Q: The target is a response regulator transcription factor from the Terrabacteria group, possibly a single domain of it.

Target sequence: MCAIAASRVLVVEDDGTVRGFLGRALESGGYVPVPVRTGEEALQVLHAQRGIAAALIDGLLPDMHGVRLADAILDSPKGQSVAICFVSGAVHDPKAGAGGVSALGKPVRVAELLTAVDALVQWRRGGGSPPDQRRAALRHLEQEFLVGP

Starting binder: MNFSPEQREQIKEAYQDYLENKLDELEEMLDEGEDAEEILRELRLPRDFFRLYYGELGEDFGPEEREMVRRIRRRIRRVRRRILRRLR

Computed backbone of the complex, before any changes:
């Protein structure tokens, strides 16, 4: 293990071309992408693997809404320290949320993506947030930014 | 954000691969006779990514990157013309 281990980032996106782009963008920032297609696969990976620092979550997945995946992550003991970043066409303005929850609009610039993930990793290194605070941040973000069908 | 030369090359490849793969998908949809209005809406994604690519990296483009940009621009225009002919 190197002096600073590369942070692993779930990439939850069913479009293979978008998933590939997000993965390569993360790699350019020194992160290790862990690509999955569905919310259920994301939860299986979270349960089975160590060192997941963050999850990039599409707003709409083939098996569930991205917000429901975020709820399930926060309900998981391993997920309480996992940062959450939505990547969705329904987001009008990117905004860093509180409690390790943020959102970016599609299409996303690589600089914007890496800036957001860097900030989330710093949130995690700072000790994270209490679960109630994280859920409040998720509800606030859902109410303000993830307006969609 | 300032990217190292190695990061810039990785980012260039990520944008180029996305653009080529998405345009391949749109051309395949056209070849298979899928709904032209839907394909037109989908063309916004590679157009937006192309602008991001040029905006993020364009100051460092050399002759090879400039030729790639011209080729992508021509390809996007050709796809758009095919779509518009179908909508008449």
């Amino acid at each position: 293990m190197c002096a600073i281990a590369a942070s692993r980032v779930l990439v939850v996106e069913d479009d293979g071309t978008v998933r590939g782009f997000l993965g390569r963008a993360l790699e350019s920032g020194g992160y290790v992408p862990v690509p999955v297609r569905t919310g259920e696969e994301a939860l299986q990976v979270l349960h089975a693997q160590r060192g997941i620092a963050a999850a990039l979550i599409d707003g709409l997945l083939p098996d569930m809404h991205g917000v429901r995946l975020a709820d399930a992550i926060l309900d998981s003991p391993k997920g309480q320290s996992v940062a959450i970043c939505f990547v969705s066409g329904a987001v009008h303005d990117p905004k860093a949320g509180a409690g390790g929850v943020s959102a970016l609009g599609k299409p996303v610039r690589v600089a914007e993506l890496l800036t957001a993930v860097d900030a989330l990793v710093q949130w995690r290194r700072g000790g994270g947030s209490p679960p109630d605070q994280r859920r409040a941040a998720l509800r606030h973000l859902e109410q303000e930014f993830l307006v969609g069908p | 954000m300032n990217f190292s030369p190695e990061q810039r090359e990785q980012i260039k490849e990520a944008y180029q691969d996305y653009l080529e793969n998405k345009l391949d998908e749109l051309e395949e949809m056209l070849d298979e006779g899928e709904d032209a209005e839907e394909i037109l809406r989908e063309l916004r994604l590679p157009r937006d990514f192309f602008r991001l690519y040029y905006g993020e990296l364009g100051e460092d483009f050399g002759p090879e990157e400039r030729e790639m940009v011209r080729r992508i621009r021509r390809r996007i225009r050709r796809v758009r013309r095919r779509i518009l002919r179908r909508l008449r």

A: None of these binders has been made or assayed; all structures and binding effects are predictions.

Q: In the binder, F3 lies in a loop against target A111, and D48 on helix 2 touches target P107. What do F3H and D48E do?

A: Predicted binding is about the same, so the starting design remains the incumbent. Both new residues keep their predecessors' partners, suggesting that these sites accept another ring and a longer acid.

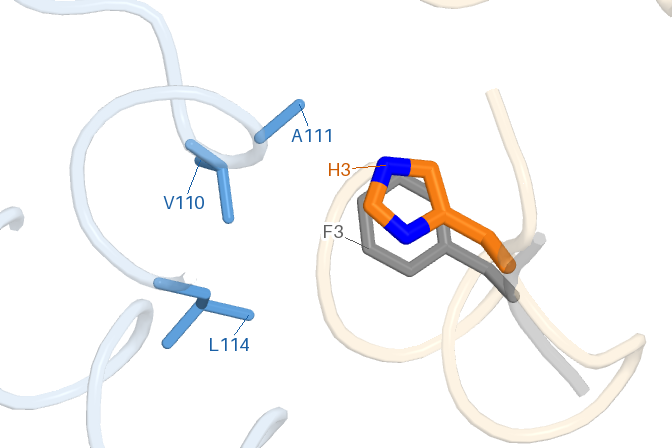
F3H near target A111 and L114, with the old side chain gray, the new one orange and target residues blue. Throughout, dashed lines are the polar contacts of just the one model drawn; the text counts only contacts that most of the models share.

Q: On binder helix 1, Y15 touches target F21 and V110, hydrogen bonding to the latter's backbone, while Y18 covers target T17, V18 and F21. What about Y15N with Y18F?

A: The calculation has no real preference, and the incumbent stays. Binder F18 keeps the same partners, so that hydroxyl looks dispensable. N15 only grazes target F21, though new contacts elsewhere, including binder F3 with target L114, may compensate.

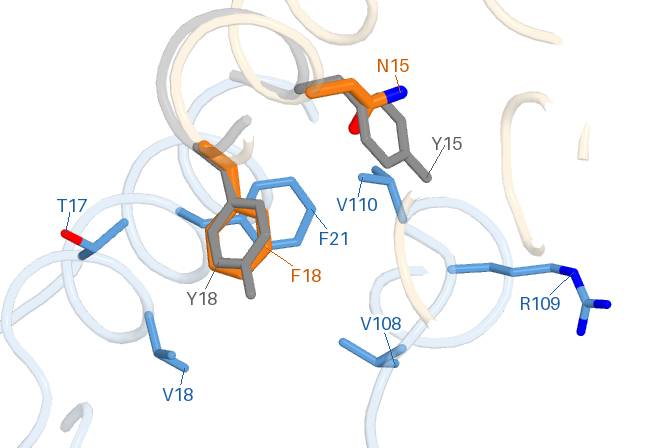
Y18F and Y15N beside target T17, V18, F21 and V110.

Q: Binder N21 hardly reaches target T17, and L52 on helix 2 rests on target P107 and R109. How do N21H and L52D fare?

A: This candidate is predicted to bind more weakly and is dropped. H21 remains marginal, while D52 forms a salt bridge with target R109. That charge pair may not repay the loss of leucine's nonpolar packing.

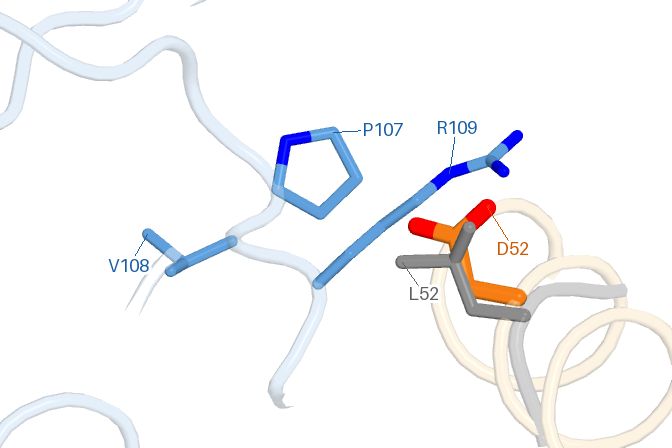
L52D beside target P107, V108 and R109.

Q: What about E13N and A14Q on helix 1? E13 forms a salt bridge with target R24, and A14 sits against target F21 and R24.

A: The calculation strongly disfavors the pair and finds no reliable bound arrangement. Lost charge or crowding at the small alanine's site could each be responsible.

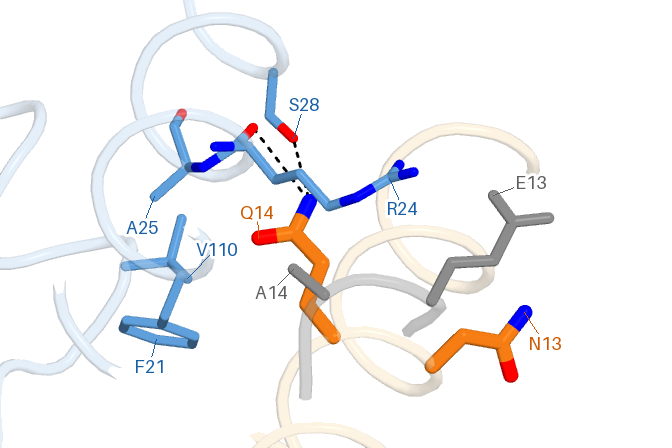
A14Q and E13N near target F21, R24 and A25.

Q: On the same helix, D17 also pairs with target R24, and E25 hydrogen bonds to target T17 near the like-charged target D15. What follows from D17P and E25I?

A: Much weaker binding is predicted, with no dependable placement. Proline tends to disrupt helices, and neither new side chain can make the old polar interactions, so either substitution could be costly.

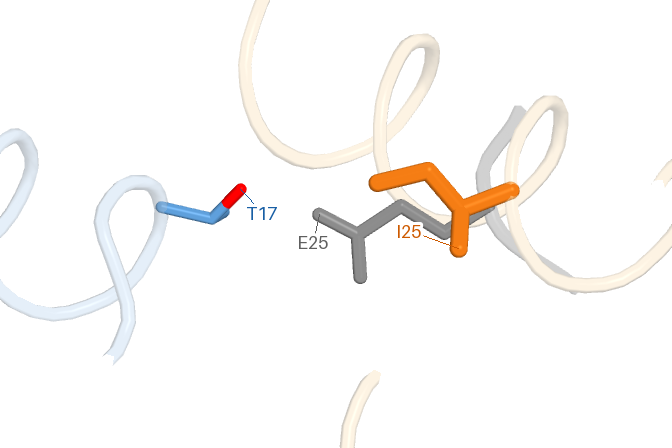
E25I near target T17, with the variant overlaid on the earlier design's pose.

Q: Suppose E13D and Y15A alter the bridge to target R24 and the ring against target F21 and V110?

A: Predicted binding changes little, and the incumbent is kept. D13 only brushes target R24, as A15 does target F21. The tyrosine evidently can be spared here, and aspartate may retain some attraction to the arginine without a close bridge.

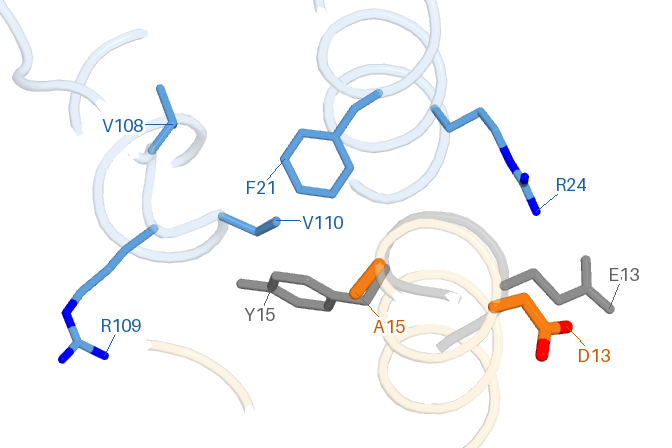
Y15A and E13D near target F21, R24 and V110.

Q: Binder Q7, on helix 1, hydrogen bonds to the backbone of target S28. What if Q7E accompanies E13Q, at the bridge to target R24?

A: That candidate is heavily disfavored by the calculation. Both interactions fade to glancing contact. Glutamate cannot donate a hydrogen bond as glutamine can, and glutamine lacks the charge to pair with arginine, which may explain why similar shapes do not suffice.

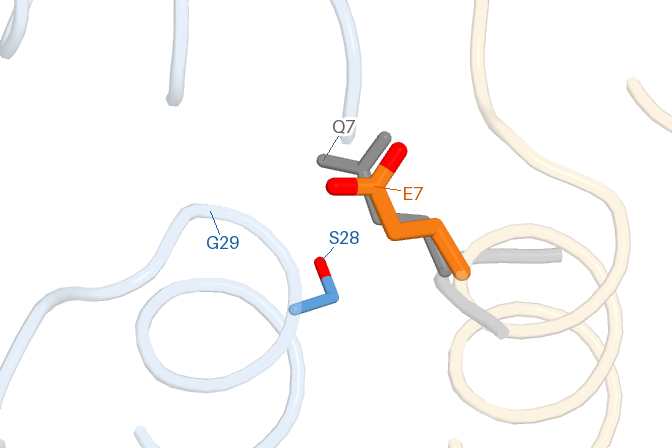
Q7E beside target S28 and G29.

Q: In the binder's opening loop, M1 touches target A111, L114 and T115, and F3 shares A111. How about M1T with F3D?

A: The pair is predicted to bind far more weakly. Neither new residue holds a steady contact, and the binder shifts. This largely nonpolar patch probably needs some hydrophobic cover from the loop.

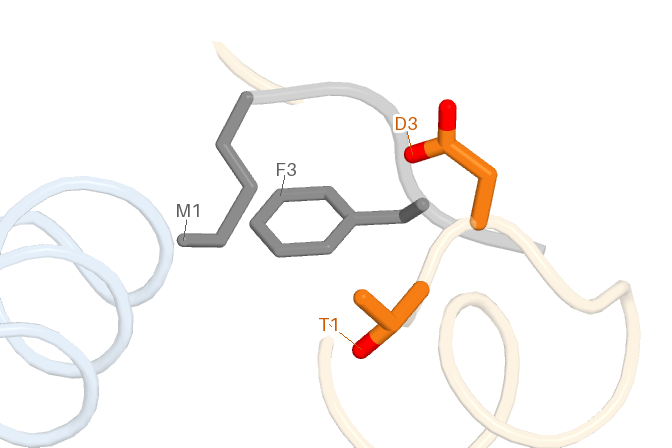
M1T and F3D, with the old binder overlaid on the new pose and no target residue near enough to draw.

Q: What happens when E13Q, at the bridge to target R24, joins Y15N, at the contact with target F21 and V110?

A: Predicted binding falls sharply, and the binder's position becomes uncertain. Y15N is tolerated alongside Y18F, so suspicion falls on E13Q. Every candidate that neutralizes binder E13 has fared badly, although none changes it alone.

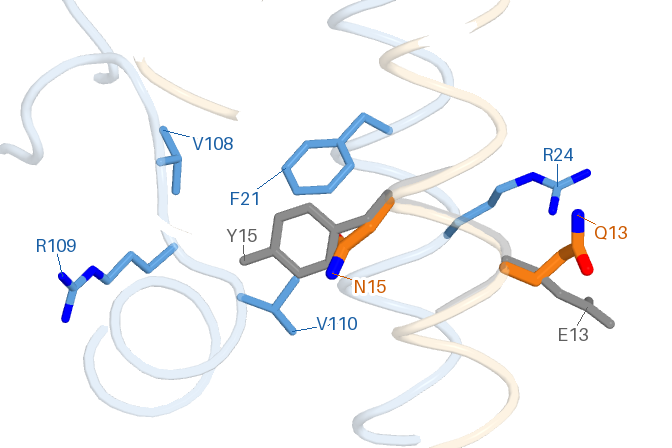
Y15N and E13Q near target F21, R24 and V110.

Q: Binder I11, on helix 1, meets target S28 and V110, while L52 meets target P107 and R109. What do I11Y and L52W give?

A: They are strongly disfavored by the calculation. There is no trustworthy complex to inspect, but one or both bulky rings may exceed the available room.

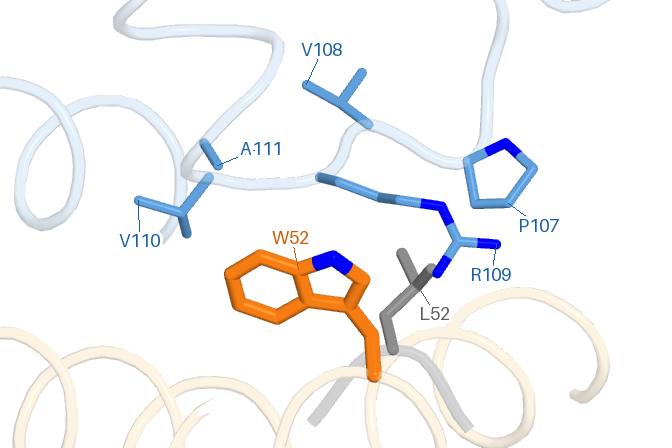
L52W beside target residues P107 through A111.

Q: Binder E56, on helix 2, touches target R109 and V110 and hydrogen bonds to the V110 and A111 backbone. What about E56R with A14R, where alanine faces target F21 and R24?

A: Far weaker binding is expected, and no convincing arrangement emerges. Each substitution puts a long, positive side chain near a target arginine, so repulsion and crowding are both plausible.

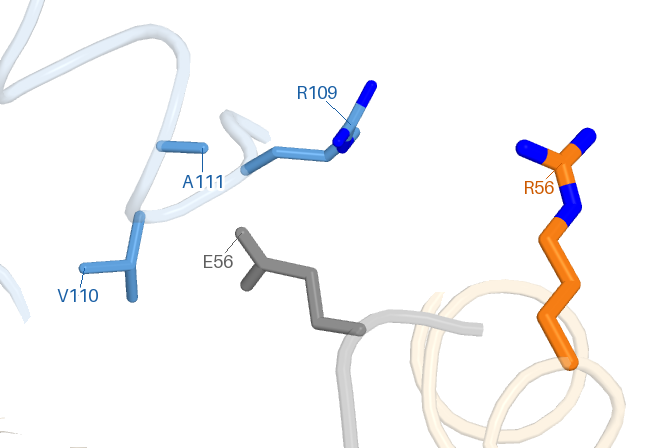
E56R near target R109, V110 and A111, with the variant overlaid on the earlier design's pose.

Q: And F3L with Y15F, where F3 touches target A111 and Y15 engages target F21 and V110?

A: The calculation disfavors this candidate. L3 keeps its partner, but F15 loses target V110 and scarcely meets F21, and binder E56 loses its bond to target A111. The missing hydroxyl cannot be the whole explanation, since asparagine and alanine are tolerated here in other pairings.

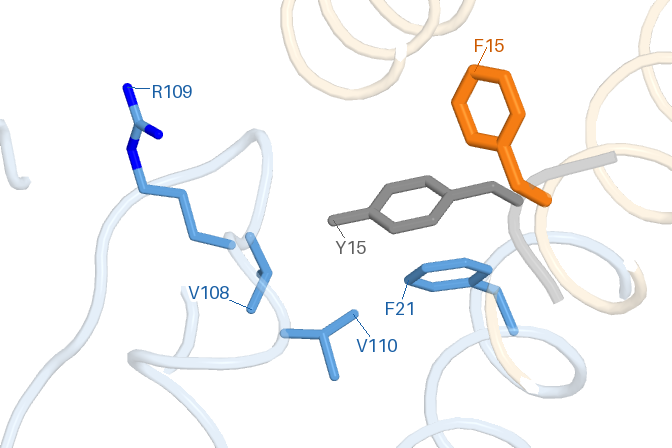
Y15F near target F21 and V110.

Q: What of M1N with L52F? The methionine lies on target A111, L114 and T115, the leucine on target P107 and R109.

A: This candidate is predicted to bind more tightly and becomes the incumbent. N1 has no stable contact, and binder E56 loses some of its own, but F52 spans target P107, V108 and R109. The flat ring's broader coverage of that loop is the likely gain, though the substitutions are not separated.

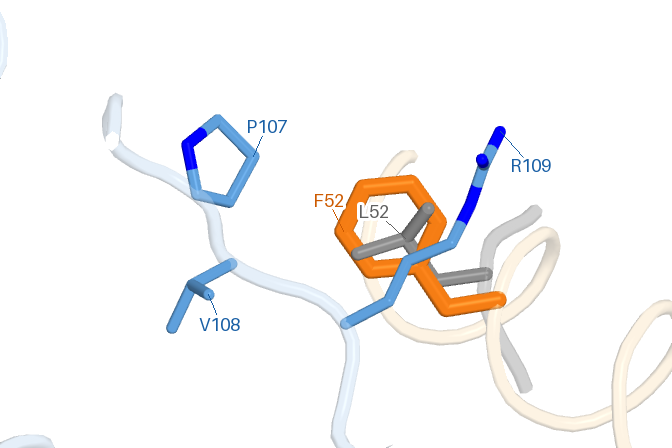
L52F beside target P107, V108 and R109.

Q: On that background, what do F49M and V69A do? F49 on helix 2 touches target F21 and P107, while V69 on helix 3 has no lasting target contact.

A: The calculation favors them, and both carry forward into a new incumbent. M49 keeps the same partners, and A69 stays out of the interface. Flexible methionine might fit more comfortably, but the contacts do not explain the gain or show which substitution supplies it.

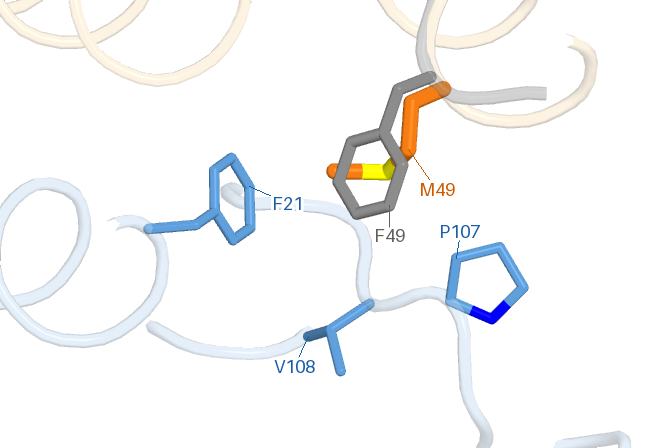
F49M near target F21, P107 and V108.

Q: Binder Q10 on helix 1 rests against target S28, and L45 on helix 2 skims target P107. How do Q10V and L45M compare?

A: They come out about level in the calculation and are not adopted. V10 still meets target S28, and M45 lies against target K106 and P107. Added contact need not improve predicted binding.

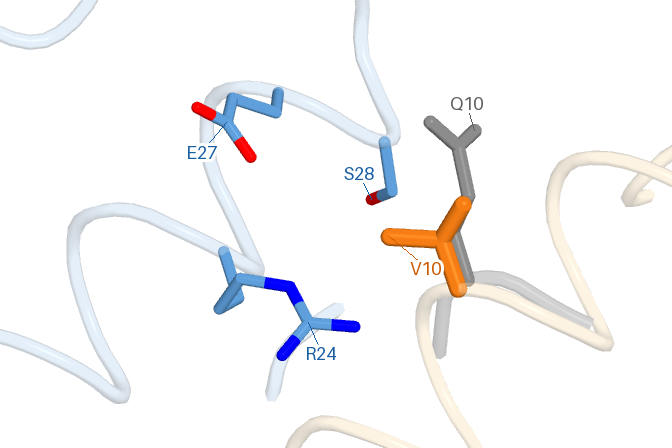
Q10V near target R24, E27 and S28.

Q: In the incumbent, Y18 covers target T17 and F21, and E25 hydrogen bonds to that threonine. What about Y18L with E25N?

A: Predicted binding is much weaker. L18 keeps both partners, whereas N25 loses the hydrogen bond. Asparagine may be too short, and leucine may also cover the surface less well than a ring.

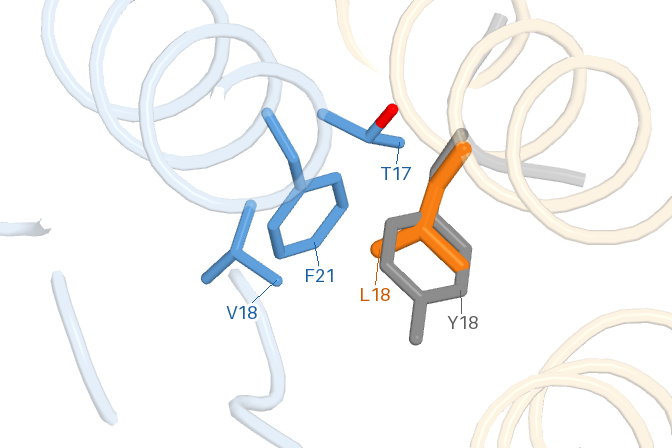
Y18L beside target T17, V18 and F21.

Q: What if Q10R changes the contact with target S28 while E25D changes the one with target T17?

A: The pair is disfavored by the calculation. R10 keeps its partner and adds a hydrogen bond to the backbone of target E27, but D25 hardly reaches target T17, and binder F52 loses target P107. Since aspartate preserves the charge, glutamate's reach seems to matter.

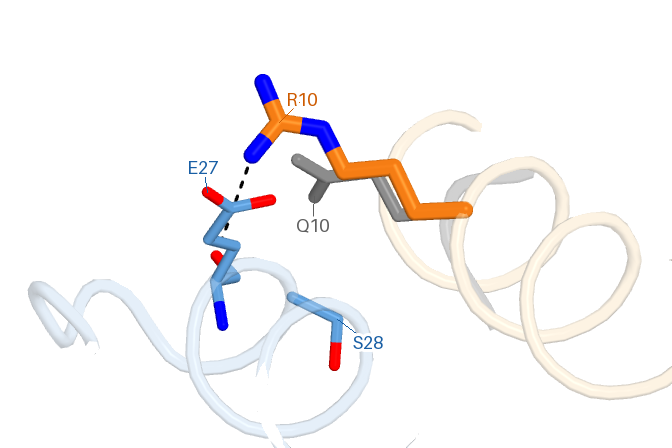
Q10R beside target E27 and S28.

Q: How about Y15M and E25S, replacing the ring on target F21 and V110 and the acid bonded to target T17?

A: The calculation puts this candidate far behind the incumbent and cannot place it reliably. That fits the other losses seen when binder E25 changes, though Y15M may contribute.

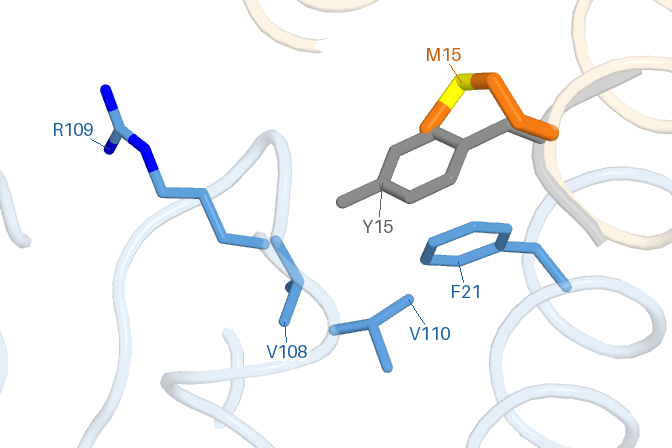
Y15M near target F21 and V110, with the variant overlaid on the earlier design's pose.

Q: And Y15F with F52K, where Y15 meets target F21 and V110, and F52 covers target P107 through R109?

A: The candidate is predicted to bind much more weakly. It sits differently, with F15 against target E27 and S28 and K52 lacking a steady partner. Lysine probably sacrifices the ring's packing while bringing positive charge toward target R109.

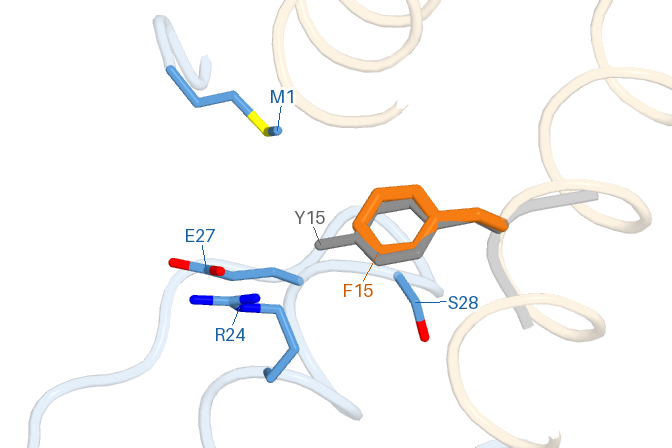
Y15F near target R24, E27 and S28, with the old binder overlaid on the new pose.

Q: Which design comes out best overall?

A: The one carrying M1N, F49M, L52F and V69A. It is predicted to bind far more tightly than the start, with a confidently modelled interface.

Its sequence: NNFSPEQREQIKEAYQDYLENKLDELEEMLDEGEDAEEILRELRLPRDMFRFYYGELGEDFGPEEREMARRIRRRIRRVRRRILRRLR

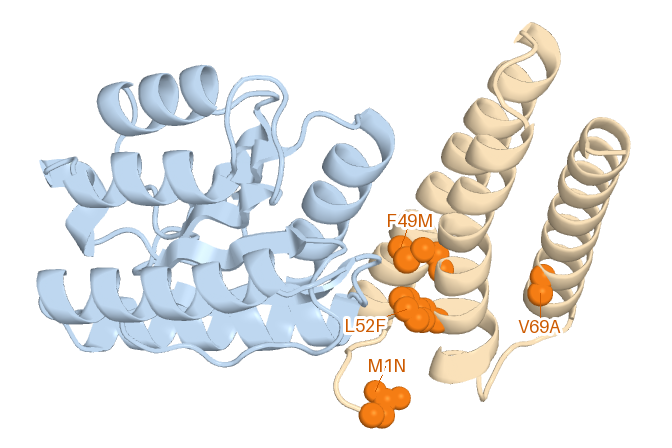
The final complex, with the target pale blue, the binder pale orange and side chains that differ from the start as orange spheres.

Q: What does this target want from a binder?

A: The predictions favor nonpolar cover over target F21 and the stretch from P107 to V110. Binder helix 1 supplies I11, a small A14, a ring at position 18 and Y15, which is sometimes replaceable. Helix 2 supplies M49 and F52, and the loop keeps F3 against target A111.

Around that core, they favor binder acids E13 and D17 facing target R24, E56 facing target R109, and K22 facing target D15. Hydrogen bonds run from binder Q7 to target S28 and from the long E25 to target T17.

Because substitutions come in pairs, individual costs are inferred. Still, the predictions argue against neutralizing binder E13, replacing E25, enlarging A14, putting proline in helix 1, placing charge at position 52, pairing bulky rings at 11 and 52, facing target arginines with positive residues, or stripping both hydrophobic side chains from the opening loop.